User: The target is a bacterial FHA domain-containing protein: MVKLVLSFQGVLVREYALDRPVLTIGRHQENDIVIDHMGVSGTHARVAVDGQSVILTDLRSTNGTYVNGHRVTEAELRPNDWISIGKHILTFKAGAR

The starting antibody Fv, VH and VL, is: VH: DVQLVESGGGLVQPGGSRKLSCSASGFTFSSYFMHWVRQAPEKGLEWVAYIPYFSGSPYYADTVKGRFTISRDDPKNTLFLQMTSLRSEDTAMYYCVRFEFDGPLLIMDFWGQGTTLTVSS VL: DIVMTQATSSVPVTPGESVSISCRSSKSLLDLDGKSNLYWFLQRPGQSPQLLIYRASNRYSGVPDRFSGSGSGTAFTLTISRLEAEDVGVYYCMQPSRGTFTFGAGTKLELK

In silico complex, binder last:
């Protein structure tokens, strides 16, 4: 239903279904969403699904987590928000239900 | 050599419609967010809309929301602005703008020459 | 929404002098990293706008060092030291908050 679309410089990298309560984002391979780039913290951010709400939390990353160009510590995502970490983006898509 | 060339302006009556185009060359168009920014003689610069690359949804200024549609044709290196329900306050020079980001950096780094839209009865 | 105010619409200038242009925002532009998201553009007569300053105080590539930005939060200044004739035109401040972009009304520098 809801997903994050990872892209880099206009190229699709991967789509991630938000099919469990919490997904982590970061450079380390243990993350649910892996961004293998030097400017990304090992465990950078997380996304939590709580009913109809999707909450993005920055996990004290070195370079920050941005929603629509604005640095956040925590944000409730709205459909089509673009989350940037360096030059990578995760676009939040909420499917029709 | 980066180039952005706008076209499609001209004279339109109030309530009319017009589609602007911007032809891009000298860079990988599909790798960039693109903006429209307009400049009325009396109001200075006003941001109109942007469109993310790939799968992203457009964003609009409140003054044009519901009347204007930004779109892109990446195989043709072309940005569009479809305008409807035009008003006299939409009279402006319309610029096509390339946009680059890197974390906190949000850079409008290249602007076209503009195309003039005049909405007048 | 954020209102950007450039209180002075026109400033007559003489080459060689130092000139300051002010910009205020209705809300703080301070980011969590301690820097302010304020941008300055110059539009010379008959030309498209060009970026001068990003994030309040950083000169964009190719911008002469006589241009400097200062300020933080809600109050910002662009200073041009030893102004040259080519520096005339309209100066705009801009903020890019939360997917919207807002310009000031502009400050025109024109030769006396």
């Amino acid at each position: 239903m809801v997903k994050l679309v990872l892209s880099f410089q206009g190229v699709l990298v991967r789509e991630y279904a938000l099919d469990r309560p919490v997904l982590t984002i970061g450079r380390h391979q243990e993350n649910d969403i892996v961004i293998d780039h030097m400017g990304v913290s090992g465990t950078h951010a997380r996304v939590a699904v709580d009913g109809q709400s999707v909450i993005l939390t920055d996990l004290r990353s070195t370079n920050g987590t941005y929603v629509n160009g604005h640095r956040v510590t925590e944000a409730e995502l709205r459909p089509n928000d673009w989350i940037s970490i360096g030059k990578h983006i995760l676009t939040f898509k909420a499917g029709a239900r | 050599d980066v180039q952005l060339v706008e076209s499609g302006g001209g004279l339109v009556q109030p309530g009319g419609s017009r589609k602007l185009s911007c032809s891009a060359s000298g860079f990988t168009f599909s790798s960039y967010f693109m903006h429209w920014v307009r400049q009325a003689p009396e109001k200075g610069l006003e941001w109109v809309a942007y469109i993310p690359y790939f799968s992203g949804s457009p964003y609009y200024a409140d003054t044009v929301k519901g009347r204007f549609t930004i779109s892109r044709d990446d195989p043709k290196n072309t940005l569009f602005l479809q305008m409807t329900s035009l008003r006299s306050e939409d009279t402006a020079m319309y610029y096509c703008v390339r946009f680059e980001f890197d974390g906190p950096l949000l850079i409008m780094d290249f602007w076209g020459q503009g195309t003039t839209l005049t909405v007048s009865s | 929404d954020i209102v950007m105010t450039q209180a002075t619409s026109s400033v007559p200038v003489t080459p060689g002098e130092s000139v300051s242009i002010s910009c205020r925002s209705s809300k703080s532009l301070l980011d969590l990293d301690g820097k302010s998201n304020l941008y300055w553009f110059l539009q010379r007569p008959g030309q498209s706008p060009q970026l001068l300053i990003y994030r309040a105080s950083n000169r964009y590539s190719g911008v002469p060092d006589r241009f400097s930005g200062s300020g933080s939060g809600t109050a910002f200044t662009l200073t041009i030291s030893r102004l040259e004739a080519e520096d005339v035109g309209v100066y705009y401040c801009m903020q890019p908050s939360r997917g919207t972009f807002t310009f000031g009304a502009g400050t025109k520098l024109e030769l006396k």

Where do they meet?

Advisor: The VH loops cover target strands bearing W82, S84 and I89, plus the loops around Q9, N68 and K87, while VL reaches H70 and R71. Numbering is sequential along each chain, and residues without a VH or VL label are the target's. Every structure and binding outcome here is computed, not measured.

User: What do VH Y53->Q and VH L106->R do together?

Advisor: Predicted affinity increases, and this variant becomes the working design. In CDR-H2, glutamine keeps the tyrosine's packing against Q9, G10 and I89, but hydrogen-bonds to the backbone of G10 instead of Q9. Nearby, VH F54 gains V5 and S7. In CDR-H3, leucine rests on G69, whereas arginine only grazes Y66, G69 and S84. Neither replacement can be credited alone.

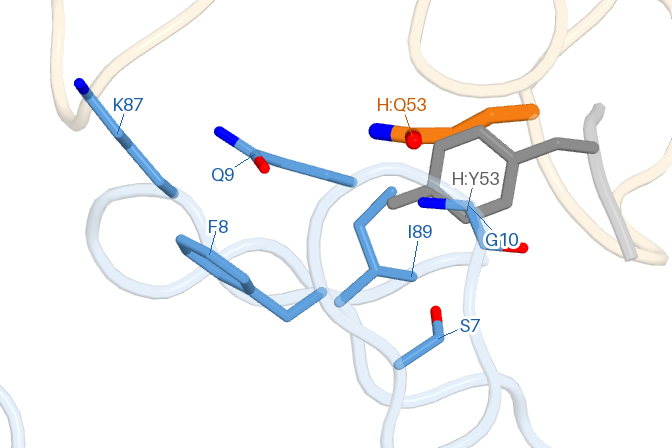
VH Y53->Q near Q9, G10 and I89, with the old side chain gray, the new one orange and target residues blue. Only one of the repeated predictions is pictured each time, with dashes for its possible hydrogen bonds; some don't hold up in repeat predictions, and the text doesn't count them.

User: What about VH R106->I?

Advisor: It is strongly disfavored by the calculation, which finds no reliable binding pose. The arginine's light contacts hardly explain so large a loss; perhaps a β-branched residue disturbs the loop's shape.

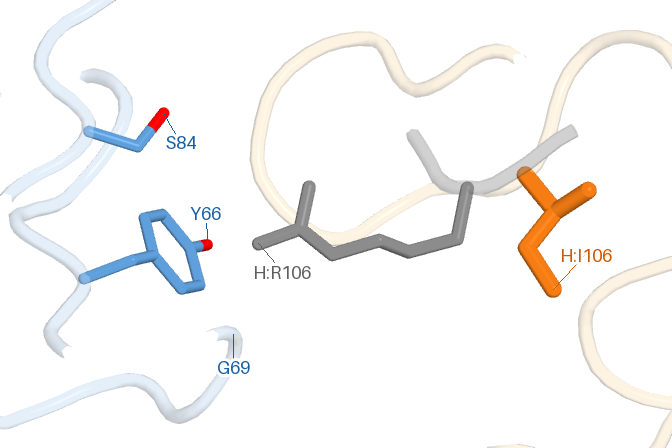
VH R106->I beside Y66, G69 and S84.

User: And VH F101->K with VH P104->G?

Advisor: Predicted affinity decreases sharply, and the complex becomes uncertain. The phenylalanine lies against S84, K87 and I89, while the proline brushes N63 and Y66. Lysine could bring positive charge near K87 and glycine could loosen CDR-H3, so either may be responsible.

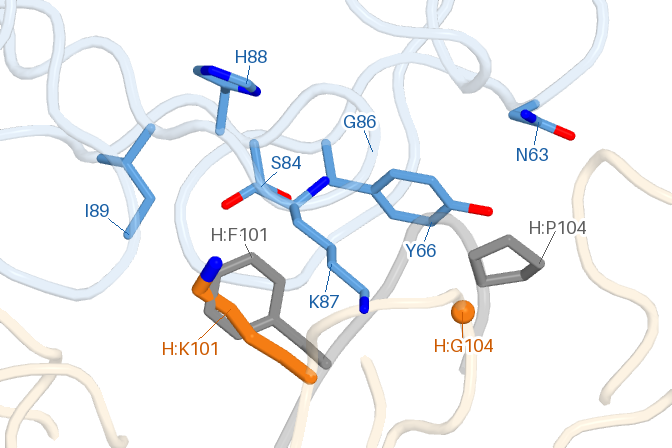
VH F101->K and VH P104->G laid onto the earlier pose, near Y66, K87 and I89.

User: How does VH F33->L fare with VH F54->W?

Advisor: The pair is predicted to diminish binding. Leucine in CDR-H1 keeps W82 but no longer reaches I89. Tryptophan retains V5, S7 and L12 but loses G10, and VH Q53 gives up its Q9 packing and G10 hydrogen bond. The larger ring may fit this patch less well, though the two effects are mixed.

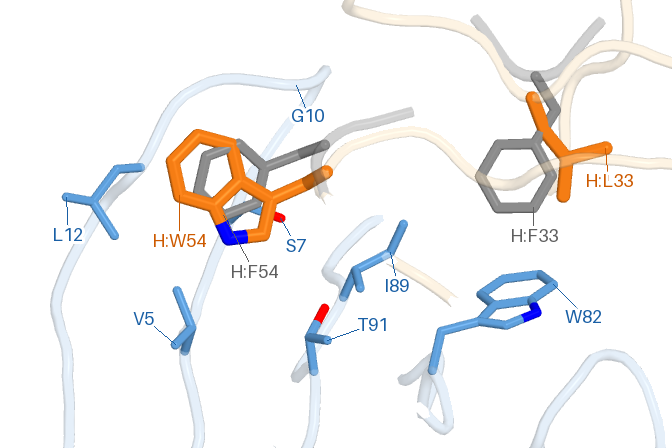
VH F33->L and VH F54->W among V5, L12, W82 and I89.

User: Take VH Y59->V plus VH G103->K.

Advisor: This is computed to be highly unfavorable, with no dependable pose. The tyrosine packs against N68 and hydrogen-bonds to it, which the short, nonpolar valine is unlikely to match. The glycine makes a backbone-to-backbone hydrogen bond with G86, an approach lysine might obstruct.

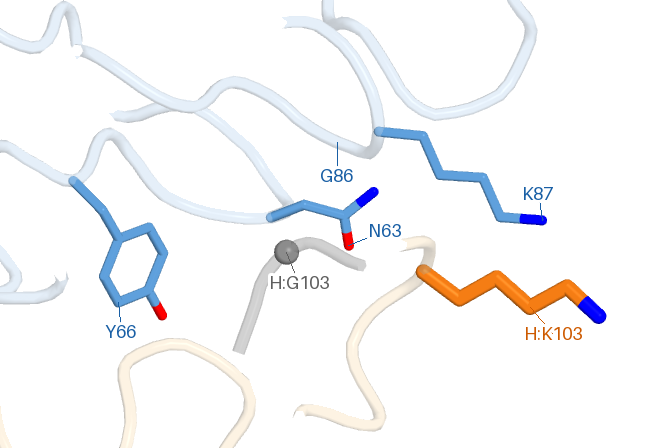
VH G103->K laid onto the earlier pose, near G86 and K87.

User: What if VH Y59->I accompanies VH F101->Y?

Advisor: Predicted affinity decreases. Isoleucine loses N68 and finds no lasting partner, while the new tyrosine keeps the phenylalanine's contacts with S84, K87 and I89. That points toward VH position 59, although VH Q53 also loses its G10 hydrogen bond.

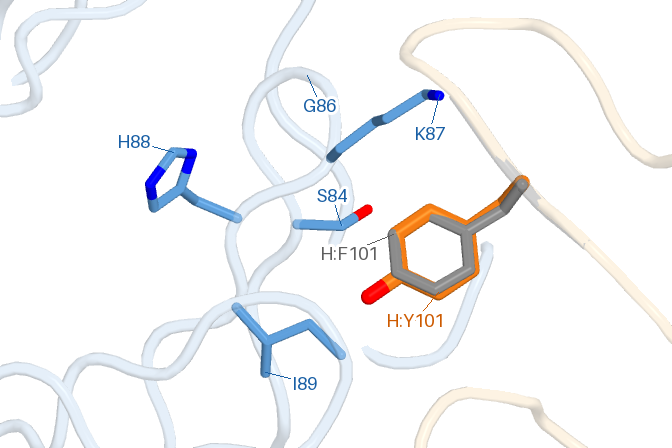
VH F101->Y against S84, K87 and I89.

User: And VH G103->S by itself?

Advisor: The calculation heavily disfavors it and cannot place the antibody with confidence. Even this small side chain is poorly tolerated, suggesting that the backbone bond to G86 relies on glycine's compactness or conformational freedom.

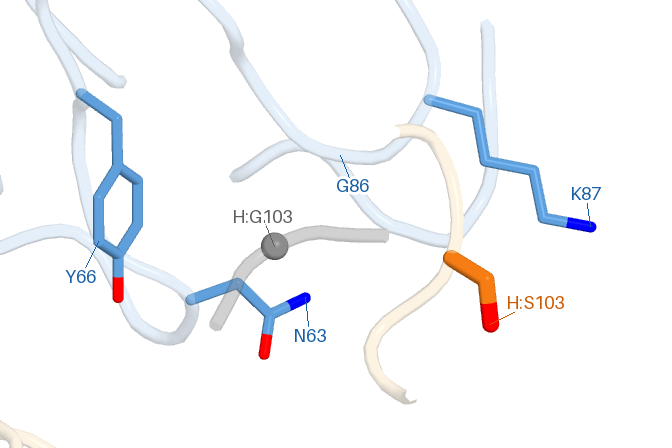
VH G103->S laid onto the earlier pose, near Y66 and G86.

User: What happens with VL G99->V?

Advisor: It is predicted to diminish binding. This CDR-L3 glycine skims N68, G69 and H70. Valine adds a backbone hydrogen bond to H70, but VH Q53 loses its packing on G10 and VH F54 loses L12. The local gain may come at the expense of fit elsewhere.

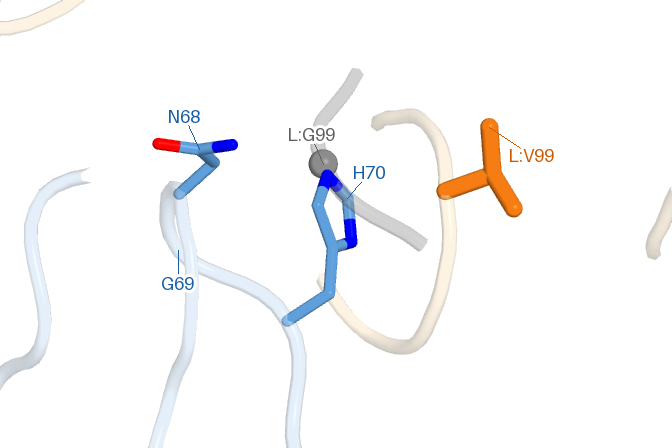
VL G99->V beside N68, G69 and H70.

User: How about VH S31->I?

Advisor: Predicted affinity decreases steeply. Both residues touch Q9, but only the CDR-H1 serine hydrogen-bonds to its backbone. VH Q53 also loses Q9, and VH F54 loses V5 and S7, so the small polar side chain probably helps seat this whole edge.

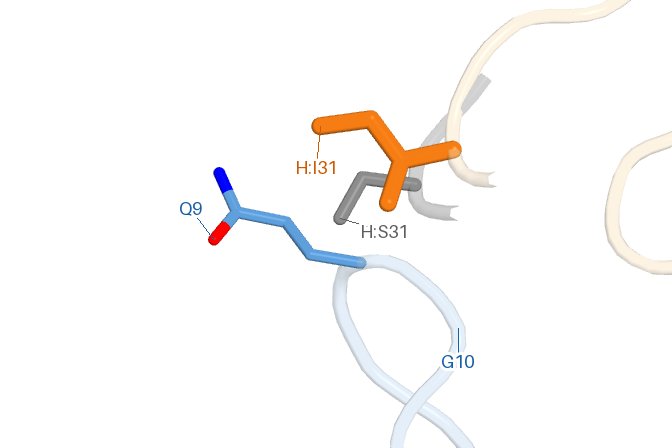
VH S31->I next to Q9 and G10.

User: What does VH Y50->F do?

Advisor: It is computed to be very unfavorable, leaving no credible pose. This CDR-H2 tyrosine packs against W82 and hydrogen-bonds to both W82 and the N68 backbone. Phenylalanine lacks only the hydroxyl, implying that the ring alone is not enough.

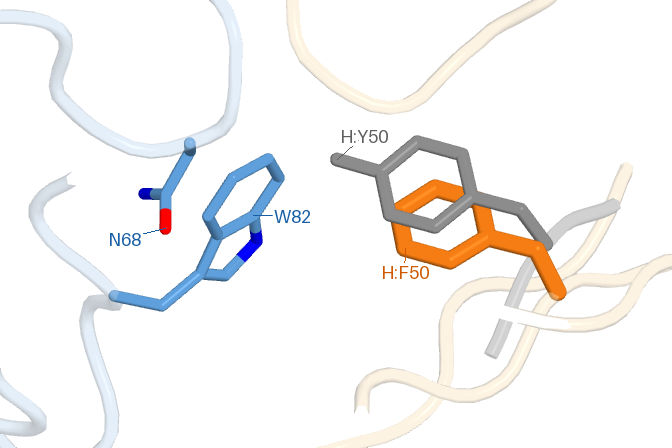
VH Y50->F near N68 and W82.

User: Consider VH G103->N with VL G99->D.

Advisor: The combination is disfavored by the calculation. Asparagine trades the G86 backbone bond for packing on Y66 and a hydrogen bond to S84, while aspartate forms a salt bridge with R78. The antibody shifts, gaining bonds to N80, but VH Y50 loses its W82 packing and N68 bond. The new contacts apparently fail to make up for the old.

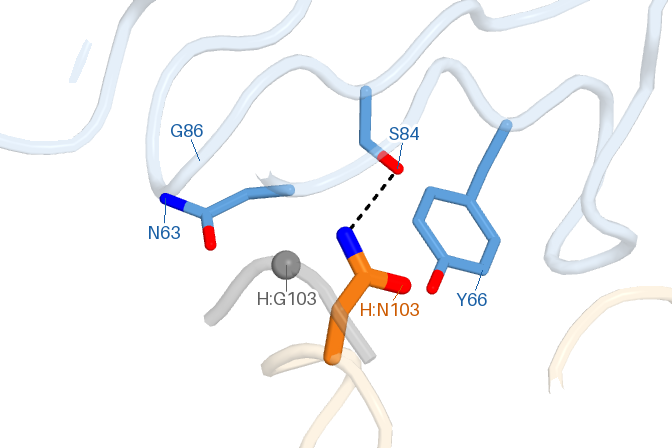
VH G103->N among Y66, S84 and G86.

User: And VH S55->R?

Advisor: It is predicted to boost binding and joins the working design. Arginine preserves this CDR-H2 position's backbone hydrogen bond to K93 and reaches E15 to form a salt bridge. That pairing plausibly outweighs repulsion from nearby K3.

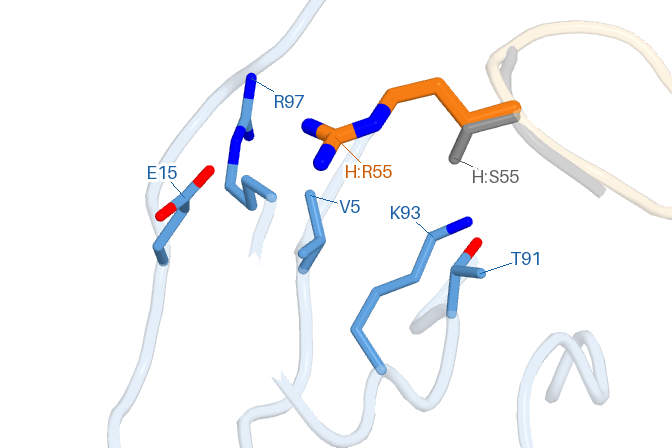
VH S55->R near E15 and K93.

User: From there, what about VH Y50->R?

Advisor: Predicted affinity decreases greatly, and no convincing pose emerges. In the working design, the tyrosine still packs against W82 and hydrogen-bonds to it. Arginine can donate hydrogen bonds, but probably cannot reproduce the geometry of a hydroxyl on a rigid ring.

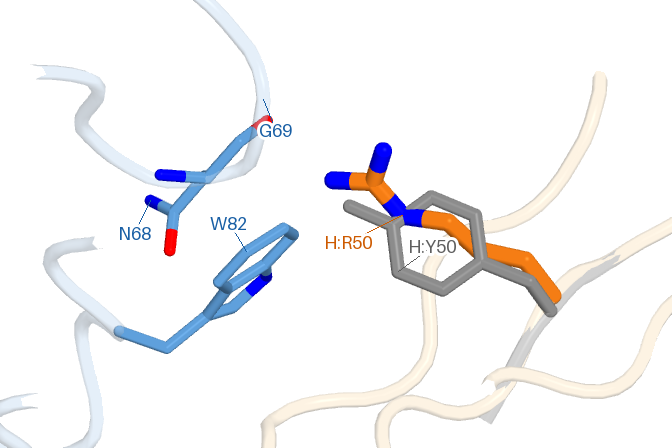
VH Y50->R laid onto the earlier pose, near N68 and W82.

User: What of VH S30->T with VH F33->L?

Advisor: Predicted affinity is essentially unchanged, so the working design stays. Threonine, like serine, only brushes Q9 and G10. Leucine again loses I89, and VH Q53 loosens its hold, but VH P52 and VH F101 now touch W82, perhaps compensating. This hints that VH F54->W caused the earlier pair's decline, though the backgrounds differ.

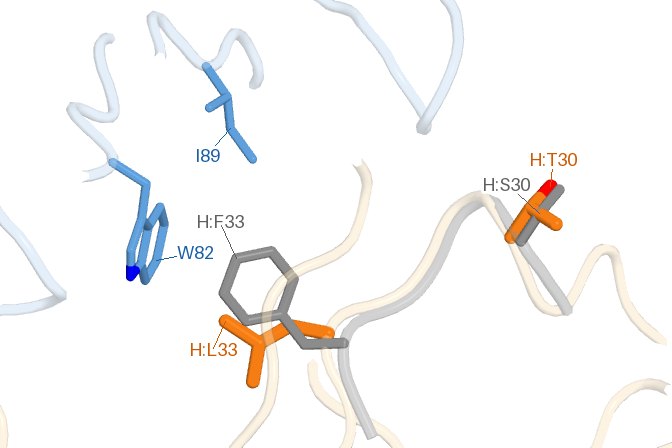
VH S30->T and VH F33->L, shown with W82 and I89.

User: And VH R106->I in this background?

Advisor: It is again computed to be strongly unfavorable, without a trustworthy pose. The arginine now rests against Y66, and its long, flat-ended side chain may suit that ring better than isoleucine does.

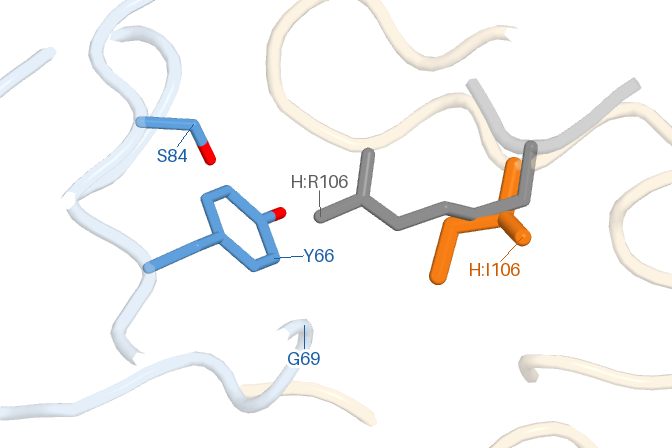
VH R106->I near Y66, G69 and S84.

User: Which design comes out best overall?

Advisor: The one carrying VH Y53->Q, VH S55->R and VH L106->R. Its predicted affinity exceeds that of the start, with moderate confidence in the modelled interface. Its sequence is: VH: DVQLVESGGGLVQPGGSRKLSCSASGFTFSSYFMHWVRQAPEKGLEWVAYIPQFRGSPYYADTVKGRFTISRDDPKNTLFLQMTSLRSEDTAMYYCVRFEFDGPLRIMDFWGQGTTLTVSS VL: DIVMTQATSSVPVTPGESVSISCRSSKSLLDLDGKSNLYWFLQRPGQSPQLLIYRASNRYSGVPDRFSGSGSGTAFTLTISRLEAEDVGVYYCMQPSRGTFTFGAGTKLELK

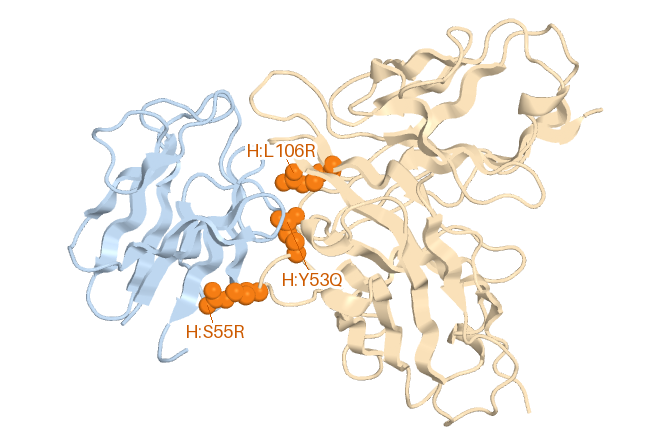
The final complex, with the target pale blue, the binder pale orange and side chains that differ from the start as orange spheres.

User: So what does this target want from a binder?

Advisor: The predictions favor tyrosine at VH 50 against W82, a small hydrogen-bonding serine at VH 31 for the Q9 backbone, and glycine at VH 103 against G86. Arginine suits VH 55, opposite E15, and fares far better than isoleucine at VH 106, beside Y66.

With less certainty, because their replacements come in pairs, they favor glutamine at VH 53 by G10, phenylalanine at VH 54 over V5 and L12, tyrosine at VH 59 for N68, and an aromatic ring at VH 101 over S84, K87 and I89. VH 30 and VH 33 appear more forgiving. At the rim, VL D31 forms a salt bridge with R71.

The calculations argue against removing the hydroxyls at VH 31 and VH 50, adding side chains at VH 103 or VL 99, and gaining a new contact at the cost of the established fit.